The target is a bacterial MoaD family protein.

Target sequence: MVSVRFYSLLRLMLGREVVELPWEAGETVRSLVQRAEQAVGSPLSRKLLDGDGVLHTGTIILVNRRNIHHLEGLETPIRDGDTVALFPPGAGG

Starting binder sequence: SDLGFLYDSAVNEEAAEFAKKYGGEKFLNAVKQLKRDAKIAGMTRELFRANLEDLMKYFRERAKQ

Predicted structure:
Amino acid sequence: MVSVRFYSLLRLMLGREVVELPWEAGETVRSLVQRAEQAVGSPLSRKLLDGDGVLHTGTIILVNRRNIHHLEGLETPIRDGDTVALFPPGAGG
Amino acid sequence: SDLGFLYDSAVNEEAAEFAKKYGGEKFLNAVKQLKRDAKIAGMTRELFRANLEDLMKYFRERAKQ
């Protein structure tokens, strides 16, 4: 299983802190966000990614407490038992 | 690792004033949670501010219901 944890406004908007998903071979941060979006029925990718599929400025994604900017970004491999934390960029005004 | 801006008295005063109009104790608890989230994420001052404004917008919209 992989845990996807929702922080900041995502937690409030979704009314939940976490979704558990079966791990799939070849999973990346990108594919996991898409699967989590389908599982919770809310447009997570629009809040986290821009129209080019790149992280919005201010989006923070952690894999086991490590920021993906220090890993392989959205293509970071996900392993069985990983925890992924999603922090949205906020409205910014 | 310097997150001192999370405890700035101006932020606390703003949150208290907003809570009087929108969400009361629920809003104040959400701000406490946001500060914990900011520590976990290592948010900058600017990112924390953007998230705080987003939180205020959320509570203001709920008050219209």
């Amino acid at each position: 299983m992989v845990s996807v944890r929702f922080y900041s406004l995502l937690r409030l908007m979704l009314g939940r802190e976490v979704v558990e998903l079966p791990w799939e071979a070849g999973e990346t941060v990108r594919s996991l966000v898409q699967r989590a979006e389908q599982a919770v029925g809310s447009p997570l990718s629009r809040k986290l990614l821009d129209g080019d599929g790149v992280l919005h400025t201010g989006t923070i994604i952690l894999v086991n407490r490590r920021n993906i900017h220090h890993l392989e970004g959205l293509e970071t491999p996900i392993r069985d038992g990983d925890t992924v934390a999603l922090f949205p960029p906020g409205a910014g005004g | 690792s310097d997150l001192g801006f999370l405890y700035d008295s101006a932020v606390n005063e703003e949150a208290a004033e907003f809570a009087k109009k929108y969400g009361g104790e629920k809003f104040l608890n959400a701000v406490k949670q946001l500060k914990r989230d900011a520590k976990i994420a290592g948010m900058t001052r600017e990112l924390f501010r953007a998230n705080l404004e987003d939180l205020m917008k959320y509570f203001r919209e709920r008050a219209k219901q």

Every structure and binding outcome here is a computational estimate, and none has been measured.

## Candidate 1: Phe48Trp + Tyr58Phe

We begin on the binder's third helix, where Phe48 makes no lasting contact and Tyr58 rests against the target's Leu9 and Leu12. Computed binding is essentially unchanged, so the starting design remains the incumbent. Phe58 touches both leucines and Trp48 stays uninvolved, which suggests that the ring at 58 can serve without its hydroxyl.

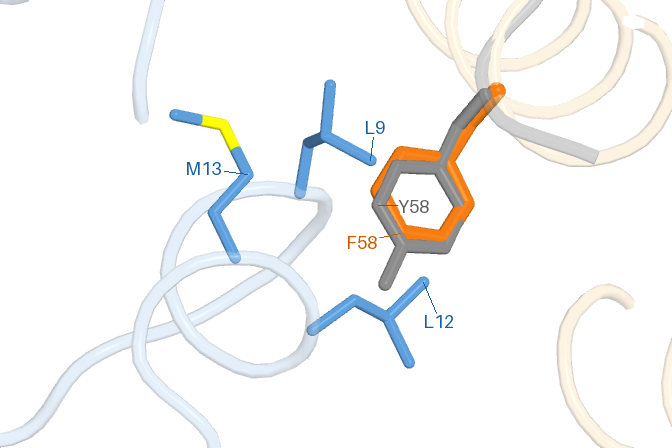
Tyr58Phe beside target Leu9, Leu12 and Met13, with the old side chain gray, the new one orange and target residues blue. Throughout, dashed lines are the polar contacts of just the one model drawn; only those that persist from model to model count as bonds in the text.

## Candidate 2: Leu34Ser

On the binder's second helix, Leu34 only grazes the target's Ser8. Putting serine there gives a predicted loss. That faint contact disappears, although hydrogen bonds form from binder Gln33 to target Arg11, and between the backbones of binder Ala50 and target Ala91. The contacts hardly explain the loss; perhaps leucine supports the binder's own fold.

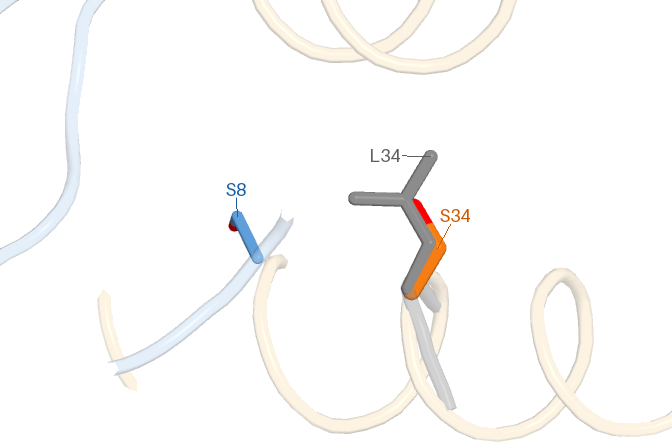
Leu34Ser next to target Ser8.

## Candidate 3: Ala50Trp

Ala50, on binder helix 3, brushes the target's tail from Pro89 to Gly92. With tryptophan, computed binding goes down sharply. The ring does lie against target Gly90 and Gly92, but its bulk probably keeps the tail from settling close to the helix.

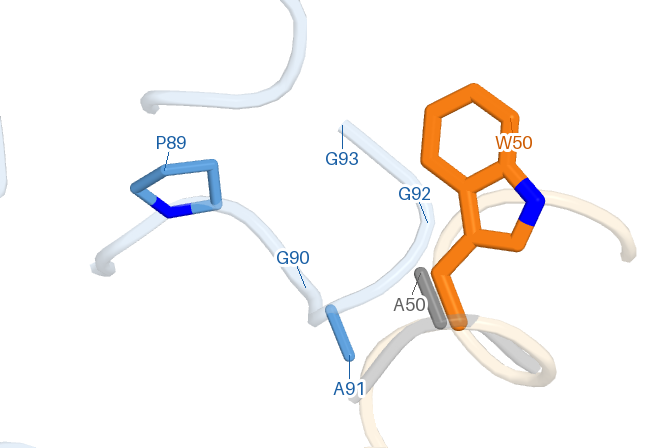
Ala50Trp with target Pro89 through Gly93.

## Candidate 4: Gln33Ile + Leu55Phe

The binder's Gln33 leans on target Arg11 from helix 2, while Leu55 on helix 3 just reaches target Leu12. This pair underperforms in silico. Ile33 nearly lets go of the arginine, and Phe55 presses against target Ser8, Leu9 and Leu12. The cost could come from removing a polar neighbor of the arginine or from crowding by the ring.

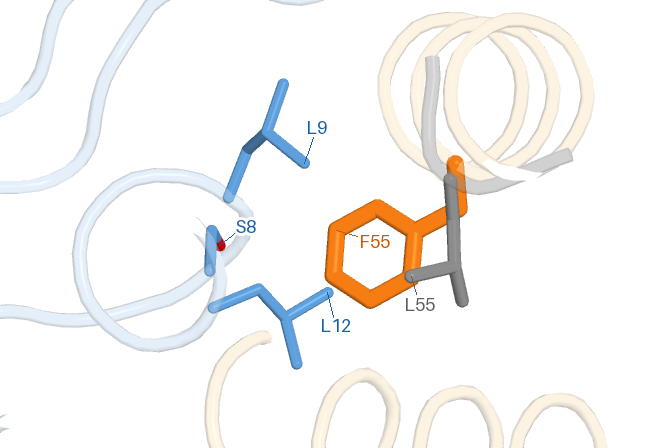
Leu55Phe among target Ser8, Leu9 and Leu12.

## Candidate 5: Leu34Phe + Asp37Val

Here Leu34, which skims target Ser8, changes together with Asp37 on binder helix 2. The aspartate sits against the target's Tyr7, hydrogen-bonds to its Ser8 backbone and forms a salt bridge with its Arg11. The predicted loss is large, and no reliable bound arrangement emerges. Valine can make neither polar interaction, a likely cause, though the phenylalanine may contribute.

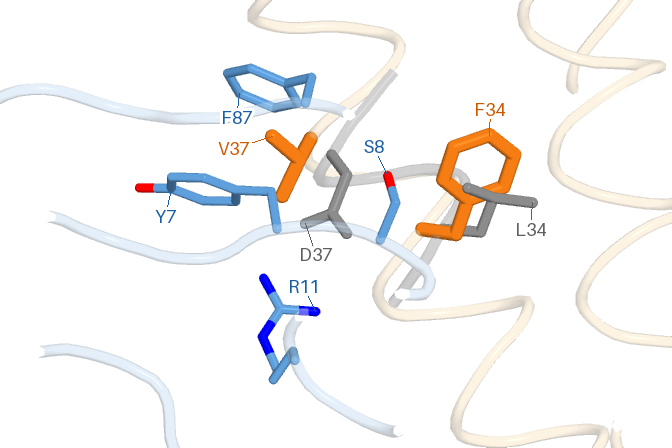
Leu34Phe + Asp37Val overlaid on the incumbent's pose, with target Tyr7, Ser8, Arg11 and Phe87.

## Candidate 6: Ile40Trp

Further along binder helix 2, Ile40 meets the target's Phe87. Tryptophan sends computed binding far down, leaving the binder's placement uncertain. Two aromatic rings can pair well, but this site probably lacks room for such a large one.

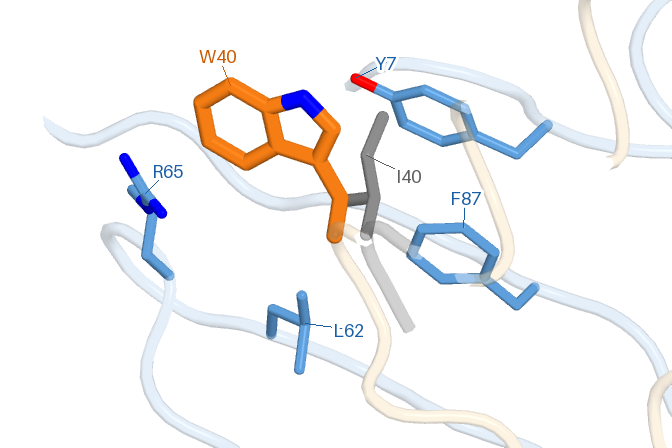
Ile40Trp with target Tyr7, Leu62, Arg65 and Phe87.

## Candidate 7: Gln33Glu + Ile40Val + Ala41Ile + Leu47Gln

On binder helix 2, Gln33 touches target Arg11, Ile40 touches target Phe87, and Ala41 fits against target Ile60 and Phe87. On helix 3, Leu47 covers target Gly58, Ile60 and Pro89. The combination underperforms badly in silico, with no trustworthy complex to inspect. Crowding at 41 and reduced hydrophobic contact at 40 and 47 are plausible causes that we cannot separate.

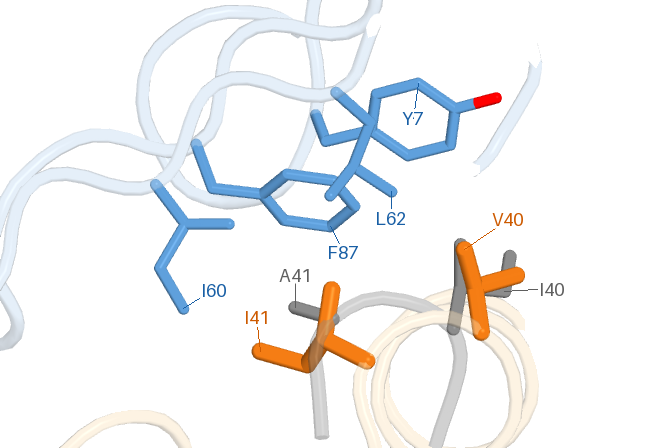
Ile40Val + Ala41Ile facing target Tyr7, Ile60, Leu62 and Phe87.

## Candidate 8: Asp37Phe + Asp54Gln

Now two binder aspartates change: Asp37, which engages target Tyr7, Ser8 and Arg11, and Asp54, which lies against target Leu9, Gly90 and Ala91 from helix 3. The result is a large predicted loss, without a dependable binding mode. Removing the salt bridge and hydrogen bond at 37 could account for it, but the role of Gln54 is unresolved.

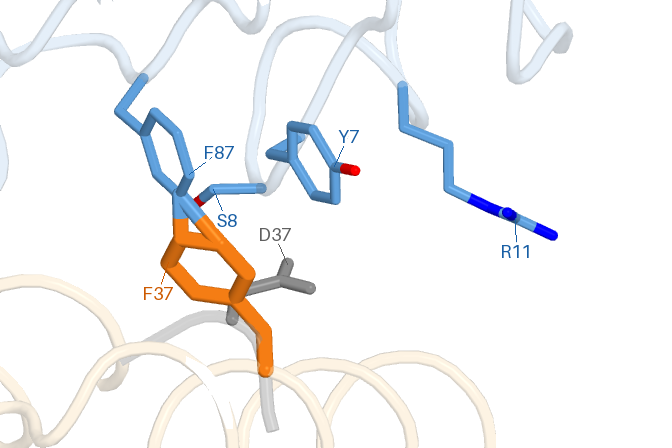
Asp37Phe with target Tyr7, Ser8, Arg11 and Phe87.

## Candidate 9: Ile40Leu

We return to the binder's Ile40, against target Phe87, and exchange it for its isomer. Computed binding holds level, and the incumbent stays. Leu40 keeps that contact and also reaches target Tyr7. A similarly sized aliphatic group apparently fits where tryptophan does not.

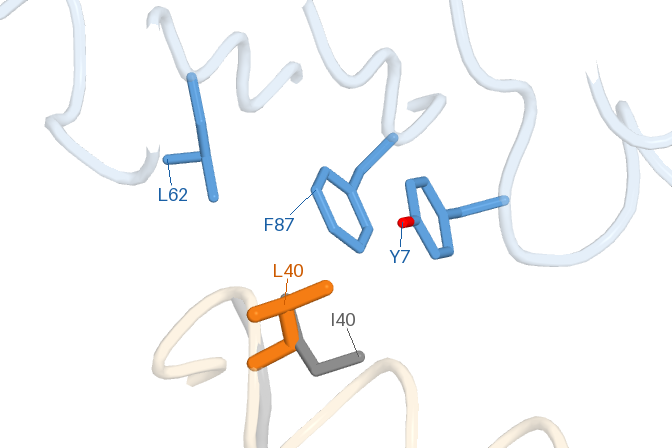
Ile40Leu beside target Tyr7, Leu62 and Phe87.

## Candidate 10: Ala41Gly

This substitution removes the methyl group that binder Ala41 sets against target Ile60 and Phe87. It brings a predicted gain and becomes the incumbent.

Gly41 only skims target Ile60, Leu62 and Phe87, but contacts appear elsewhere. Binder Ile40 reaches target Tyr7, binder Asn51 hydrogen-bonds to target Ser8, and binder Asp54 hydrogen-bonds to the backbone of target Ala91. Glycine usually costs helix stability, so the likely compensation is that the whole binder seats better.

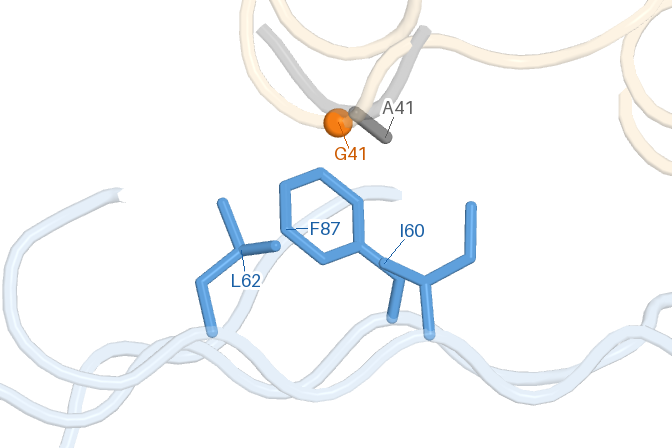
Ala41Gly opposite target Ile60, Leu62 and Phe87.

## Candidate 11: Leu47Glu + Lys64Ala

With Gly41 carried forward, we change binder Leu47, which spans target Gly58, Ile60 and Pro89, and Lys64, which has no regular partner at the end of helix 3. The candidate ties in silico and is set aside. Glu47 retains only target Gly58, suggesting that leucine's other contacts are dispensable, unless Ala64 offsets their loss.

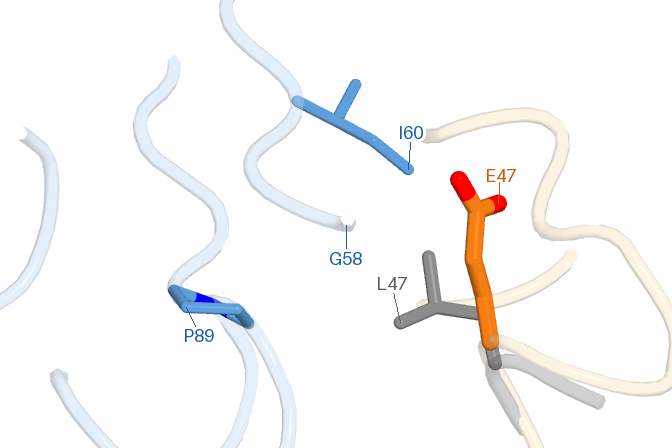
Leu47Glu with target Gly58, Ile60 and Pro89.

## Candidate 12: Asp37Asn + Asp54Val

Binder Asp37 holds the salt bridge to target Arg11, and Asp54 now bonds to the target's Ala91 backbone. Replacing both drives computed binding steeply down, and the complex cannot be placed with confidence. Asparagine resembles aspartate in shape but is neutral, which hints that charge matters at 37. Valine, a poor helix former, may also hurt at 54.

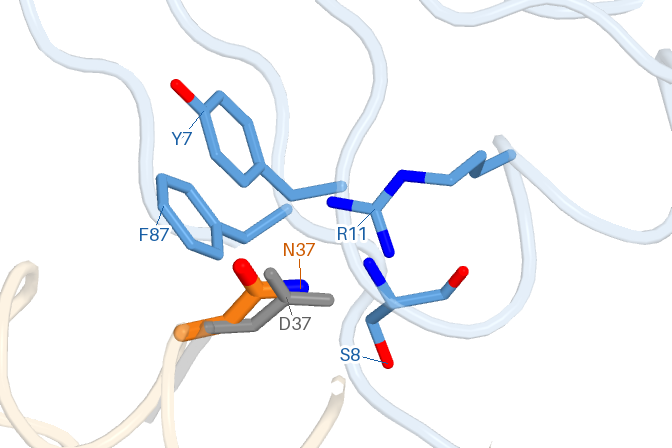
Asp37Asn superimposed on the incumbent's pose, with target Tyr7, Ser8, Arg11 and Phe87.

## Candidate 13: Gln33Ala + Leu34Phe + Asp37Leu + Ile40Lys

These positions run along binder helix 2. The first three face the target's Tyr7, Ser8 and Arg11 patch, and Ile40 contacts target Tyr7 and Phe87. We see a heavy predicted loss and no convincing docked structure. The chemistry looks mismatched, with leucine beside the target's positive charge and lysine against its hydrophobic surface, although no single substitution can take the blame.

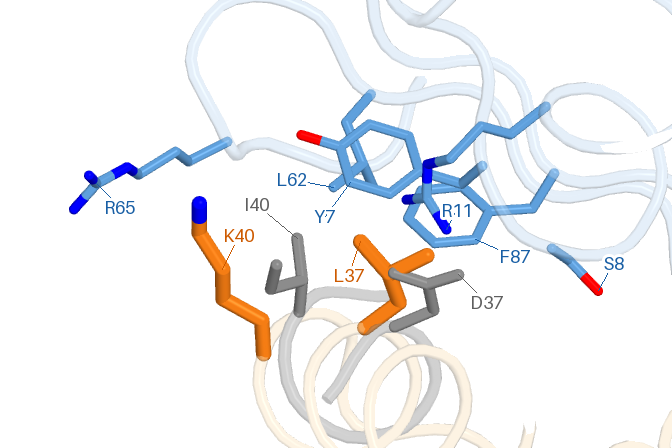
Asp37Leu + Ile40Lys laid over the incumbent's pose, near target Tyr7, Ser8, Arg11 and Phe87.

## Candidate 14: Ile40Val + Ala50His + Asn51Thr + Asp54Val

In the incumbent, Ile40 touches target Tyr7 and Phe87, Asn51 bonds to target Ser8, and Ala50 and Asp54 line the target's tail. This candidate underperforms by a wide margin in silico, and its contacts cannot be read reliably. Histidine may crowd the tail, while beta-branched threonine and valine may strain helix 3. Keeping binder Asp37 is evidently not enough.

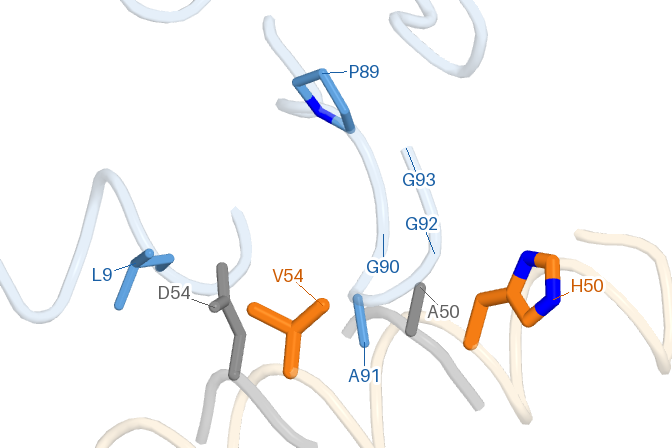
Ala50His + Asp54Val with target Leu9 and Pro89 through Gly93.

## Candidate 15: Gln33Tyr + Asp37Tyr + Ala50His + Tyr58Asn

Binder Gln33 and Asp37 both meet target Arg11, Ala50 borders the target's tail, and Tyr58 covers target Leu9 and Leu12. Computed binding drops a long way, with no well-defined complex. The lost salt bridge, added bulk and missing ring at 58 could each contribute.

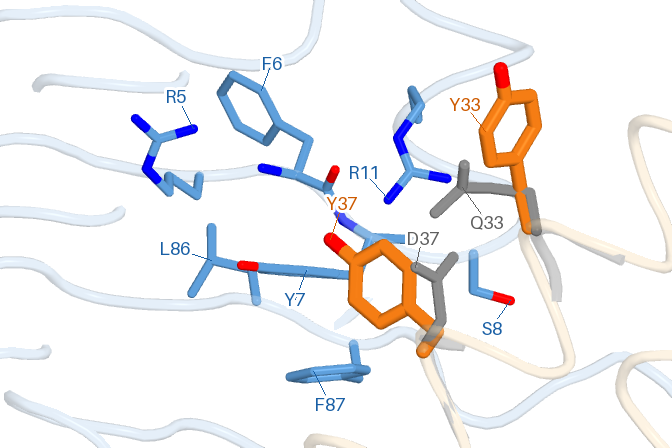
Gln33Tyr + Asp37Tyr placed on the incumbent's pose, near target Tyr7, Ser8, Arg11 and Phe87.

## Candidate 16: Leu47Val + Leu55Ile

On binder helix 3, Leu47 contacts target Gly58, Ile60 and Pro89, while Leu55 lightly touches target Leu9 and Leu12. The pair outperforms in silico and takes over as the incumbent.

Val47 keeps only target Gly58, and Ile55 settles against target Leu12. Binder Ala50 gains a backbone-to-backbone hydrogen bond with target Ala91, and binder Asn51 moves its bond from target Ser8 to the Pro88 backbone. Helix 3 may fit better, though neither substitution can be credited alone.

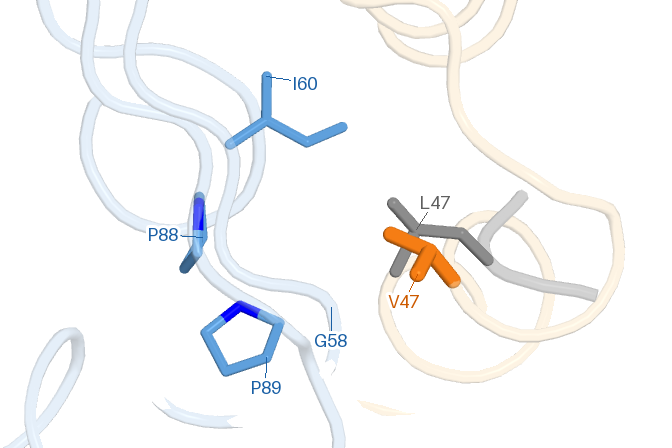
Leu47Val with target Gly58, Ile60, Pro88 and Pro89.

## Candidate 17: Leu3Phe + Gln33Arg + Val47Leu + Asp54Ala

Leu3 sits in a binder loop without a consistent partner. Gln33 rests on target Arg11, Val47 on target Gly58, and Asp54 on target Leu9, Gly90 and Ala91, bonding to the last one's backbone. Computed binding goes up, and all four substitutions are carried forward.

Arg33 still lies against target Arg11, despite their like charges, and forms a salt bridge with target Glu17. Leu47 recovers target Ile60 and Pro89. Ala54 gives up the hydrogen bond and target Leu9 but stays against the tail, while binder Asn51 switches back to target Ser8. Phe3 remains unengaged. The salt bridge and a compact, helix-friendly alanine are plausible contributors, but neither is isolated.

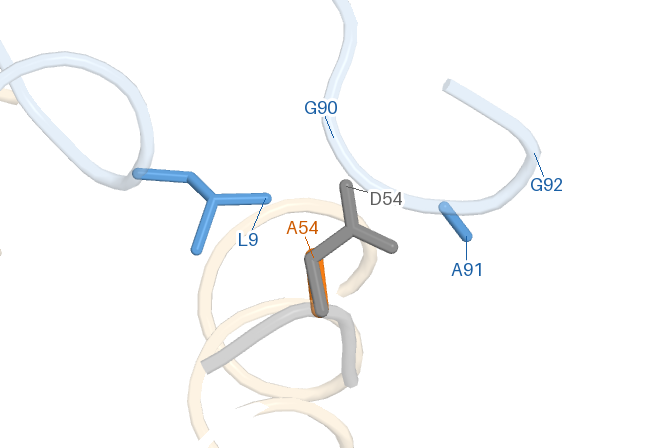
Asp54Ala beside target Leu9, Gly90, Ala91 and Gly92.

## Candidate 18: Gly41Ala

Binder Gly41, in faint contact with target Ile60, Leu62 and Phe87, gets its methyl group back. The predicted loss is large, so glycine stays. Ala41 again presses on target Ile60 and Phe87, probably acting as a wedge between the surfaces. Single substitutions in both directions, on different backgrounds, now favor glycine.

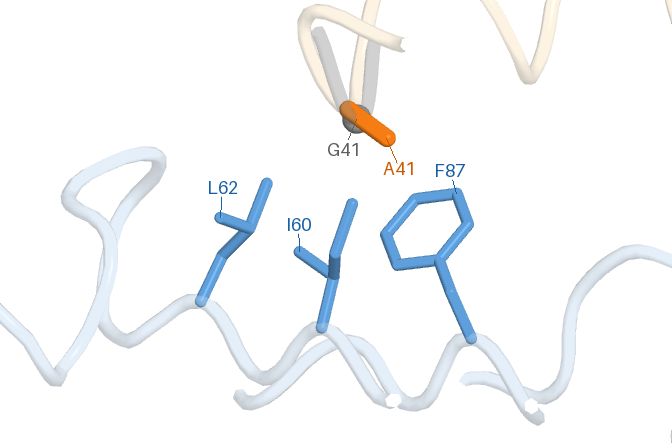
Gly41Ala opposite target Ile60, Leu62 and Phe87.

## What the predictions favor

The best design is candidate 17, which far outperforms the starting binder in silico and differs from it by Leu3Phe + Gln33Arg + Ala41Gly + Asp54Ala + Leu55Ile.

Final binder sequence: SDFGFLYDSAVNEEAAEFAKKYGGEKFLNAVKRLKRDAKIGGMTRELFRANLEAIMKYFRERAKQ

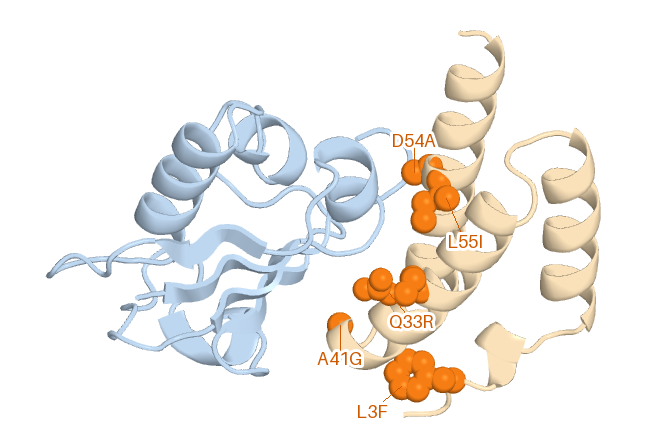
The final complex, with the target pale blue, the binder pale orange and side chains that differ from the start as orange spheres.

On binder helix 2, the predictions most clearly favor glycine at 41, beside a medium aliphatic residue at 40 for target Tyr7 and Phe87. They also favor aspartate at 37 for target Ser8 and Arg11: every candidate replacing it suffers a large predicted loss, though it never changes alone. Arginine at 33 reaches target Glu17, and leucine is worth keeping at 34.

On binder helix 3, the favored design sets alanines at 50 and 54 against the target's tail, with Asn51 hydrogen-bonding to target Ser8. Isoleucine at 55 and an aromatic ring at 58 cover the hydrophobic patch around target Leu12; in the final model, Tyr58 also touches target Met13 and bonds to the Leu12 backbone. Position 47 carries leucine but appears tolerant.

The predictions argue against tryptophan at 40 or 50, even a methyl group at 41, and giving up the charge at 37. They favor a binder that keeps its polar anchors and stays small where the surfaces come close.